# A nanobody against a Plantibacter ANTAR domain-containing protein

Target sequence: MLTPEDEATAQAIVEELQTWDDVKRRRVLYQLAREVVESNGMNLDSAHAITSVGRTFGVDFMEAAAILRGAAEDVADERGHR

Starting nanobody (VHH): EVQLVESGGGLVQPGGSLRLSCAASGYTLILFVTGWYRQAPGKGREFVAAIVAGSYTRYADSVKGRFTISRDNSKNTVYLQMNSLRAEDTAVYYCAALSLLGGRPLYWGQGTQVTVSS

The predicted pose of the binder on its target:
């Protein structure tokens, strides 16, 4: 039987991720954005998901949106160029 | 709503290897922190490993260098490769997934037994 302490321990991982420096937070958000675009494409659901996770990482809405656009451009470039 | 199903546990000799799997259904694990916890008889549940964004990983000191966590997004599955197993690794291993979205719901699997014994 799982206890509340077990659940709190799992949530501590998210809190520790918030101790990351700004560079790492943005790199992780960029990688998440790429994975969302690759799986679901660029759409309103993707934008809402990435900006919401961005808030968790302390990345403001406009910057999270820019990271998502850059990830979408990179994915498109990889599929269509070279 | 995410359902997590662990598999791959079993009986193995010291020094042996096992690969645990945690298959998720309902939602993609992309926006989750996923990890493994274990519980030996009479003890509390302890952290083993976690992964986010497919490549950002964290390990308990007791398993560093021996265990590797990974994720396959196409199968919506997280793995724990356990090498150089020791008697103290004997435990029920649980998969856990914590959403990075608001509300942050937490999901647990049912557990899979790993027994390291001569």
């Amino acid at each position: 039987m799982l206890t509340p302490e077990d659940e709190a321990t799992a949530q501590a991982i998210v809190e520790e991720l918030q101790t990351w420096d700004d560079v790492k937070r943005r790199r992780v958000l960029y990688q998440l954005a790429r994975e969302v675009v690759e799986s679901n494409g660029m759409n309103l659901d993707s934008a809402h998901a990435i900006t919401s996770v961005g808030r968790t990482f302390g990345v403001d809405f406009m910057e999270a949106a820019a990271i998502l656009r850059g990830a979408a451009e990179d994915v498109a470039d990889e599929r269509g160029h070279r | 709503e995410v359902q997590l199903v662990e598999s791959g546990g079993g009986l193995v000799q010291p020094g042996g290897s096992l690969r645990l799997s945690c298959a998720a259904s309902g939602y993609t694990l992309i926006l989750f922190v996923t990890g493994w916890y274990r519980q030996a008889p009479g003890k509390g549940r302890e952290f083993v490993a976690a992964i986010v964004a497919g490549s950002y990983t964290r390990y308990a000191d007791s398993v560093k260098g021996r265990f590797t966590i990974s994720r396959d997004n196409s199968k919506n599955t997280v793995y724990l490769q356990m090498n150089s197993l020791r008697a103290e690794d004997t435990a029920v291993y649980y998969c856990a997934a914590l959403s990075l979205l608001g509300g942050r719901p937490l999901y647990w699997g049912q557990g899979t037994q790993v027994t390291v014994s001569s």

The site was largely helical. The target's Ile13, Val14, Leu32, Val36, Val53 and Phe57 offered nonpolar surface to the binder's CDR loops, while its acidic Asp6, Glu16 and Glu35 paired with binder arginines. Numbering is sequential along each chain and follows no antibody scheme.

All structures and outcomes here were computed, and remain unverified by measurement. Each mutant was made from the incumbent, the best binder up to that point, and compared with it.

## CDR1 and CDR3 on the nonpolar surface

The double mutant p.Val33Leu/p.Leu100Arg altered two hydrophobic contacts. Val33 had rested on the target's Ile13, while Leu100 had lain against the target's Leu32, Val53 and Phe57, with a backbone hydrogen bond to Thr56. Predicted affinity was lower, and the mutant could not be placed reliably. A charge among nonpolar side chains is a plausible cause, but the two changes could not be separated.

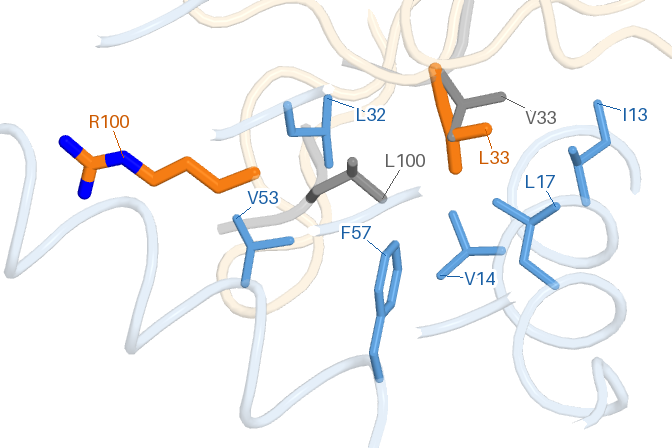
Changes p.Val33Leu/p.Leu100Arg, overlaid on the earlier pose near target Ile13, Leu32, Val53 and Phe57, with old side chains gray, new ones orange and target residues blue. Here and below, any dashes link polar atoms that lie close in one sampled model; the text counts only contacts that most of the models share.

On its own, p.Val33Ser replaced the valine on the target's Ile13 with a small polar residue. It was predicted to bind far worse. No dependable binding geometry emerged, though serine presumably supplied too little nonpolar surface to cover the isoleucine.

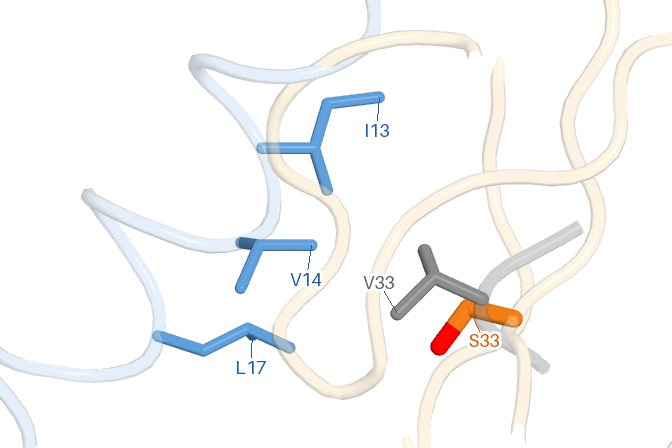
Change p.Val33Ser, overlaid on the earlier pose, with target Ile13, Val14 and Leu17.

## CDR2 at the glutamates

In p.Arg58Gly/p.Leu100Ile, the binder gave up an arginine salt-bridged to the target's Glu16, and the leucine on the target's Leu32, Val53 and Phe57 became its isomer. The calculation strongly disfavored the pair. The pose was too uncertain to read contacts from, and this mutant alone could not assign blame.

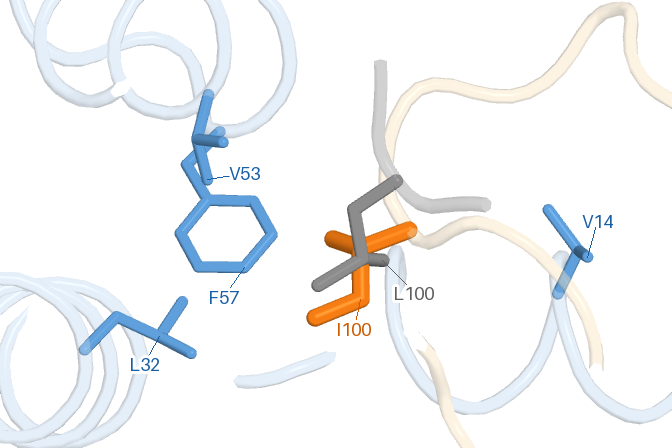
Change p.Leu100Ile, with target Val14, Leu32, Val53 and Phe57.

The single change p.Arg58Ser shortened the side chain that had lain against the target's Glu16 and paired with its charge. Predicted affinity was higher, and the mutant became the incumbent. Ser58 made no lasting contact, but the binder shifted elsewhere: Leu98 moved from target Val14 to Ile13, Trp108 traded target Leu2 for a hydrogen bond to Asp6, and Leu106 left target Ala10. Perhaps the salt bridge had been worth less than the room the arginine occupied.

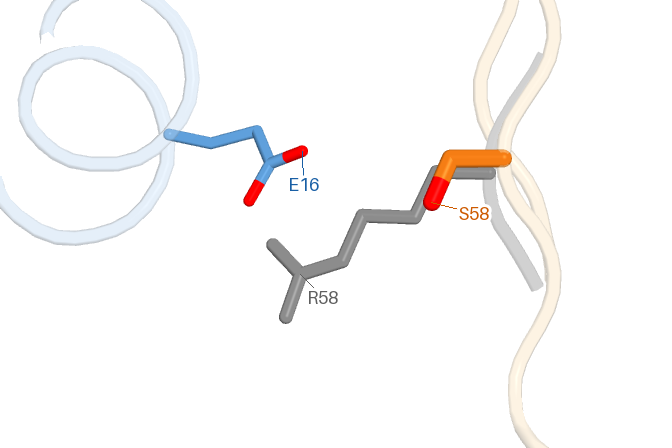
Change p.Arg58Ser, with target Glu16.

Gly54, which had only grazed the target's Glu35, gained a side chain in p.Gly54Ser. This was predicted to be helpful and was carried forward. The serine hydrogen-bonded to Glu35, suggesting that a short hydroxyl-bearing side chain suited the distance to the carboxylate.

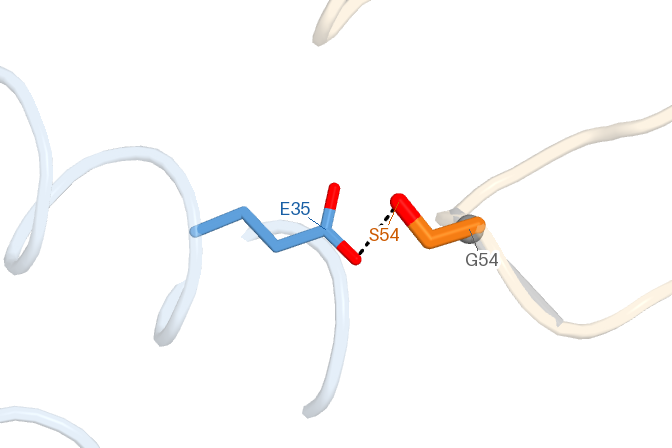
Change p.Gly54Ser, with target Glu35.

## CDR3 and its neighbors along the helices

The change p.Leu100Ile was then made alone, at the leucine that touched the target's Leu32, Val53 and Phe57 and hydrogen-bonded through its backbone to Thr56. Predicted affinity fell steeply. Isoleucine reached the same nonpolar partners, and binder Leu101 picked up target Ser52, but the backbone bond was gone. Branching closer to the main chain may have disturbed the loop's fit, which could also account for the earlier p.Arg58Gly/p.Leu100Ile result.

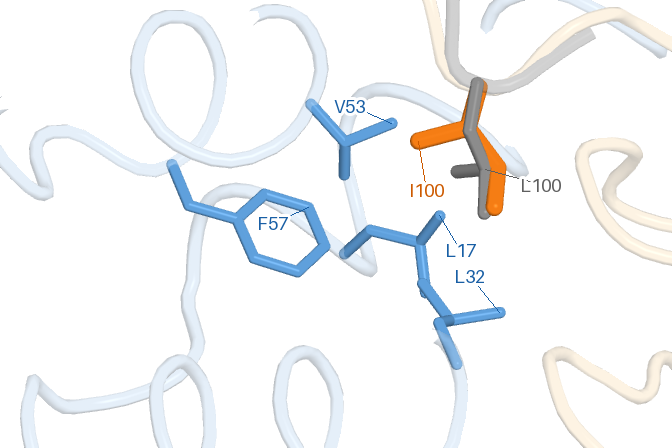
Change p.Leu100Ile, with target Leu17, Leu32, Val53 and Phe57.

With p.Leu106Trp, a large ring replaced a leucine that had been lying against the target's Met1, Asp6 and Thr9. The mutant was predicted to bind much worse. Tryptophan met target Leu2 and Ala10 instead, while binder Leu98 lost target Ile13 and binder Trp108 lost its hydrogen bond to target Asp6. The added bulk probably displaced these neighbors.

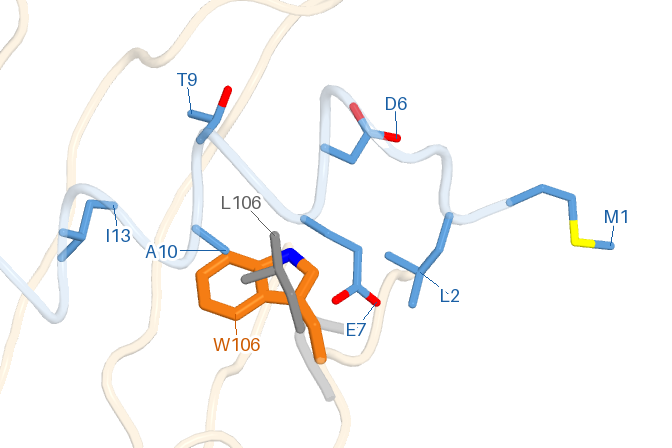
Change p.Leu106Trp, with target Met1, Leu2, Asp6, Thr9 and Ala10.

Leu98 had spanned the target's Ala10 and Ile13 before p.Leu98Val shortened it. The calculation disfavored this change. Valine retained only Ile13, apparently lacking the reach to cover both turns of the helix.

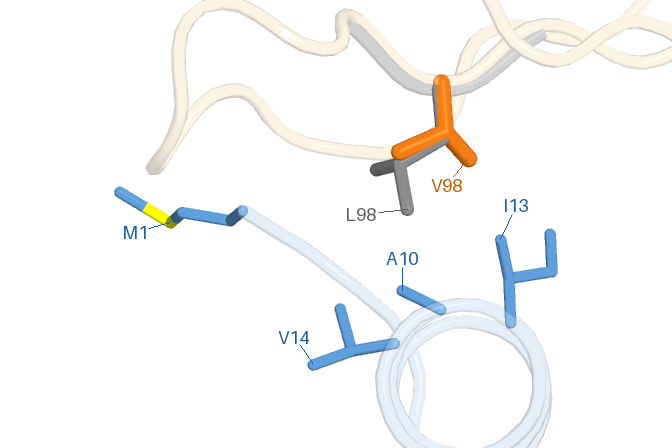
Change p.Leu98Val, with target Ala10, Ile13 and Val14.

The same substitution nearby, p.Leu101Val, trimmed a residue resting on the target's Ala49. It was predicted to be harmless but no improvement, so the incumbent stayed. Valine only brushed target Ala49, Ser52 and Val53, and binder Arg104 gained contact with target Ala10. Close packing by residue 101 seemed to matter little.

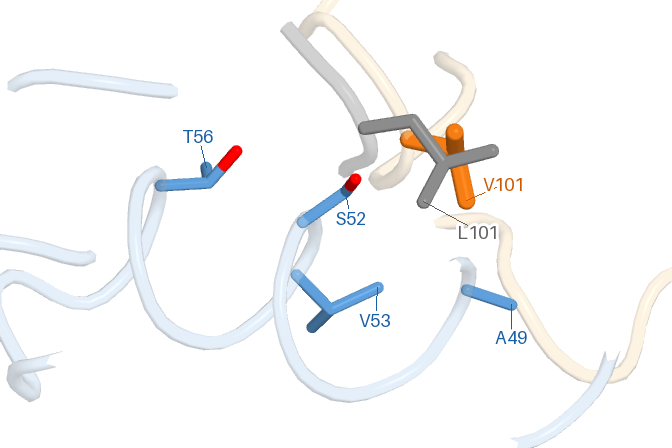
Change p.Leu101Val, with target Ala49, Ser52, Val53 and Thr56.

In CDR1, p.Leu31Asn put an amide in place of the leucine against the target's Val36. Predicted affinity dropped. Asparagine lay against target Val53 instead, where its polar end probably found little to replace the hydrogen bonds it would make with water.

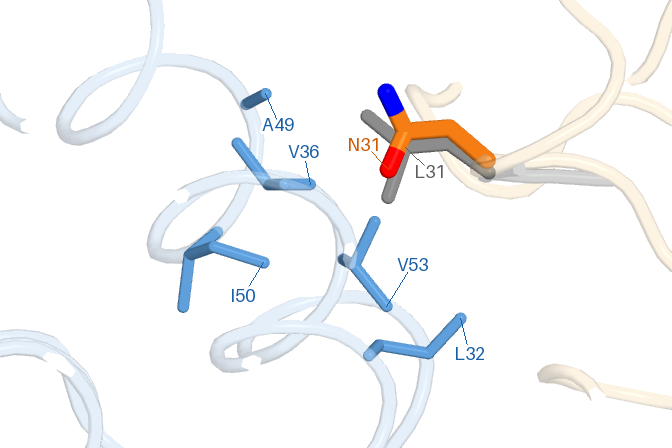
Change p.Leu31Asn, with target Leu32, Val36, Ala49 and Val53.

Back in CDR3, p.Leu98Tyr enlarged the side chain over the target's Ala10 and Ile13. The calculation favored it, making it the new incumbent. Tyrosine kept both contacts and added target Val14, although binder Val33 lost a contact with target Leu17. Together with the valine result, this suggested that position 98 rewarded broader coverage of the nonpolar helix face.

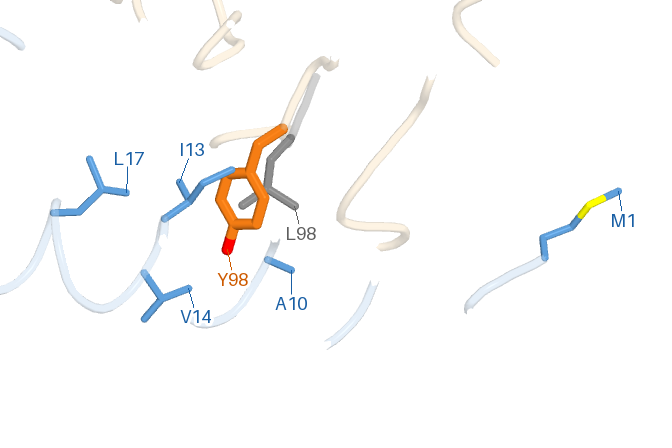
Change p.Leu98Tyr, with target Ala10, Ile13, Val14 and Leu17.

## The polar rim

The mutant p.Ser58Gln/p.Pro105Arg changed a serine with no persistent target contact and a proline that skimmed the target's Leu2. It was predicted to bind better, and both changes were kept. Gln58 lay against target Glu16 and hydrogen-bonded to it, while Arg105 found no stable partner. Elsewhere, binder Leu31 reached target Ala49, binder Ser54 added a backbone hydrogen bond to target Glu35, and binder Arg104 formed a salt bridge with target Glu7. The new amide contact or a rearranged CDR3 could have been responsible; neither change was isolated.

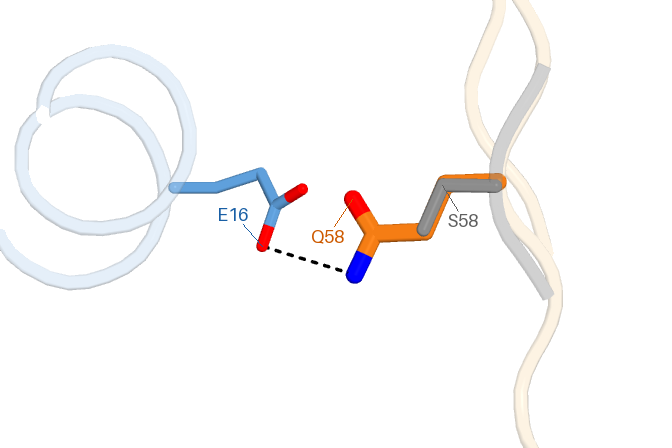
Change p.Ser58Gln, with target Glu16.

Next, p.Gln58Phe exchanged the amide bonded to the target's Glu16 for an aromatic ring. Predicted affinity was about the same, and glutamine was retained. Phenylalanine settled against target Trp20, while binder Arg45 lost a salt bridge with target Glu5. Aromatic packing may have offset the lost polar contacts, so a bond to Glu16 appeared dispensable. Since a large ring was tolerated, size alone did not explain why arginine had fared less well than serine.

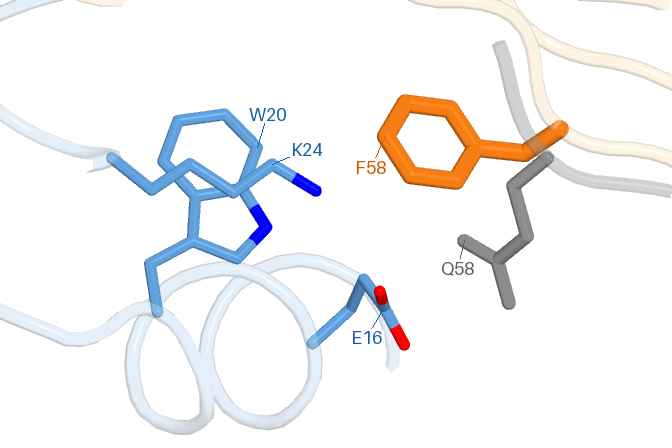
Change p.Gln58Phe, with target Glu16, Trp20 and Lys24.

## The CDR3 tip

The leucine on the target's Ala49 was made polar in p.Leu101Asn. This was predicted to be harmful. Asparagine made only glancing contact with target Ser52, Val53 and Thr56, and binder Leu31 picked up Val53. Because valine had been tolerated with similarly light contacts, the cost more likely came from polarity than from lost packing.

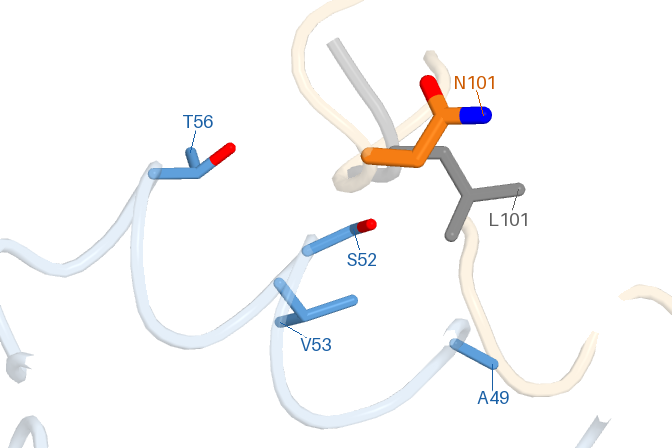
Change p.Leu101Asn, with target Ala49, Ser52, Val53 and Thr56.

In the incumbent, Leu100 sat on the target's Val53 and Phe57 and kept its backbone bond to Thr56; p.Leu100Val shortened it. The result was a far lower predicted affinity. Valine touched target Ser52 and Val53, with neither the Phe57 contact nor the bond, and the whole binder shifted. Its Leu29 met target Val36, Asn40 and Asp45, while its Ile30 left target Glu35 and its Leu31 left target Val36 and Ala49. Leu100 had apparently helped fix the position of the entire nanobody.

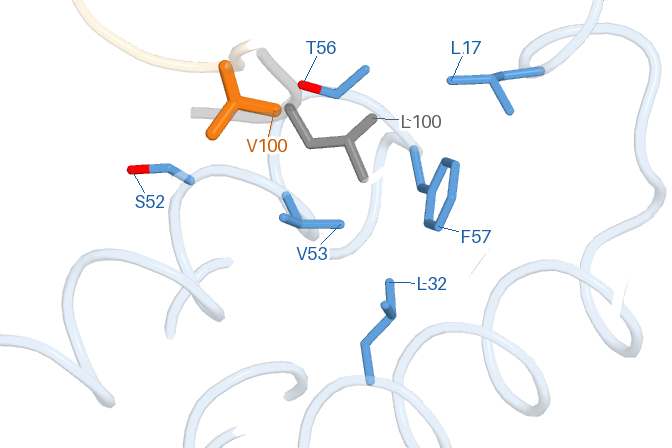
Change p.Leu100Val, with target Leu32, Ser52, Val53, Thr56 and Phe57.

The change p.Leu100Tyr placed a larger residue at the same spot among the target's Val53, Thr56 and Phe57. It was heavily disfavored by the calculation. Tyrosine kept only Val53 and lost the backbone bond. Binder Leu31 also lost target Val36, though binder Trp108 gained packing against target Asp6. Isoleucine, valine and tyrosine had all forfeited the Thr56 bond, suggesting that leucine's particular shape let side chain and backbone engage together.

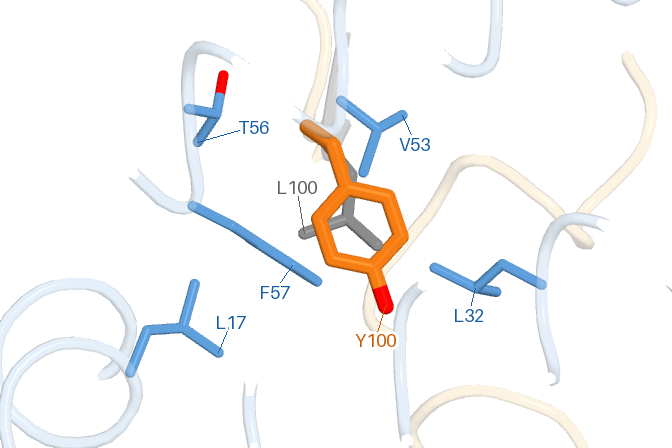
Change p.Leu100Tyr, with target Leu32, Val53, Thr56 and Phe57.

## The resulting interface

The best design overall carried p.Gly54Ser/p.Arg58Gln/p.Leu98Tyr/p.Pro105Arg. It was predicted to bind far better than the starting nanobody, with a confidently modelled interface.

Its sequence: EVQLVESGGGLVQPGGSLRLSCAASGYTLILFVTGWYRQAPGKGREFVAAIVASSYTQYADSVKGRFTISRDNSKNTVYLQMNSLRAEDTAVYYCAAYSLLGGRRLYWGQGTQVTVSS

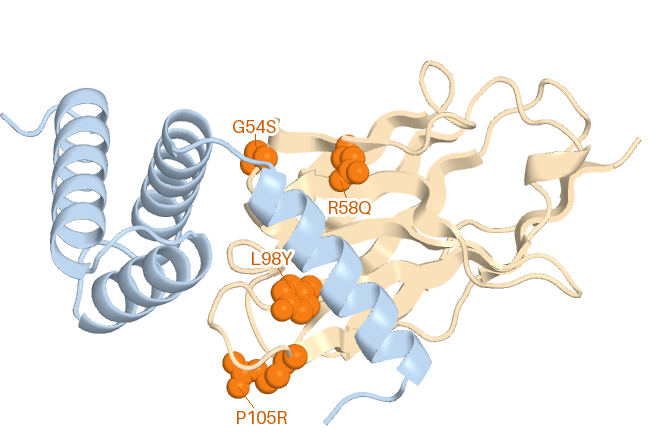
The final complex, with the target pale blue, the binder pale orange and side chains that differ from the start shown as orange spheres.

The predictions favored a binder that covered two nonpolar patches. At the target's Val53 and Phe57, they called for leucine at position 100, with its backbone bonded to target Thr56. Around it, they preferred leucine to asparagine at 31 and accepted leucine or valine at 101. On the target's Ala10, Ile13 and Val14, they favored tyrosine at 98, with Val33 alongside on Ile13.

At the acidic rim, the calculation favored serine at 54, joining the binder's Arg71 and Asn73 around target Glu35. Position 58 was more permissive: serine was preferred to arginine, and glutamine and phenylalanine were comparable. Arg105 was supported only in combination with Gln58. The binder's contacts with target Trp20, Val28 and Gln31, made by Val52, Ala53 and Tyr56, persisted but were never probed.

The changes to avoid, on these predictions, were replacing Leu100 even with a close relative, putting small polar residues at 31, 33 or 101, shortening residue 98, and crowding position 106 with tryptophan.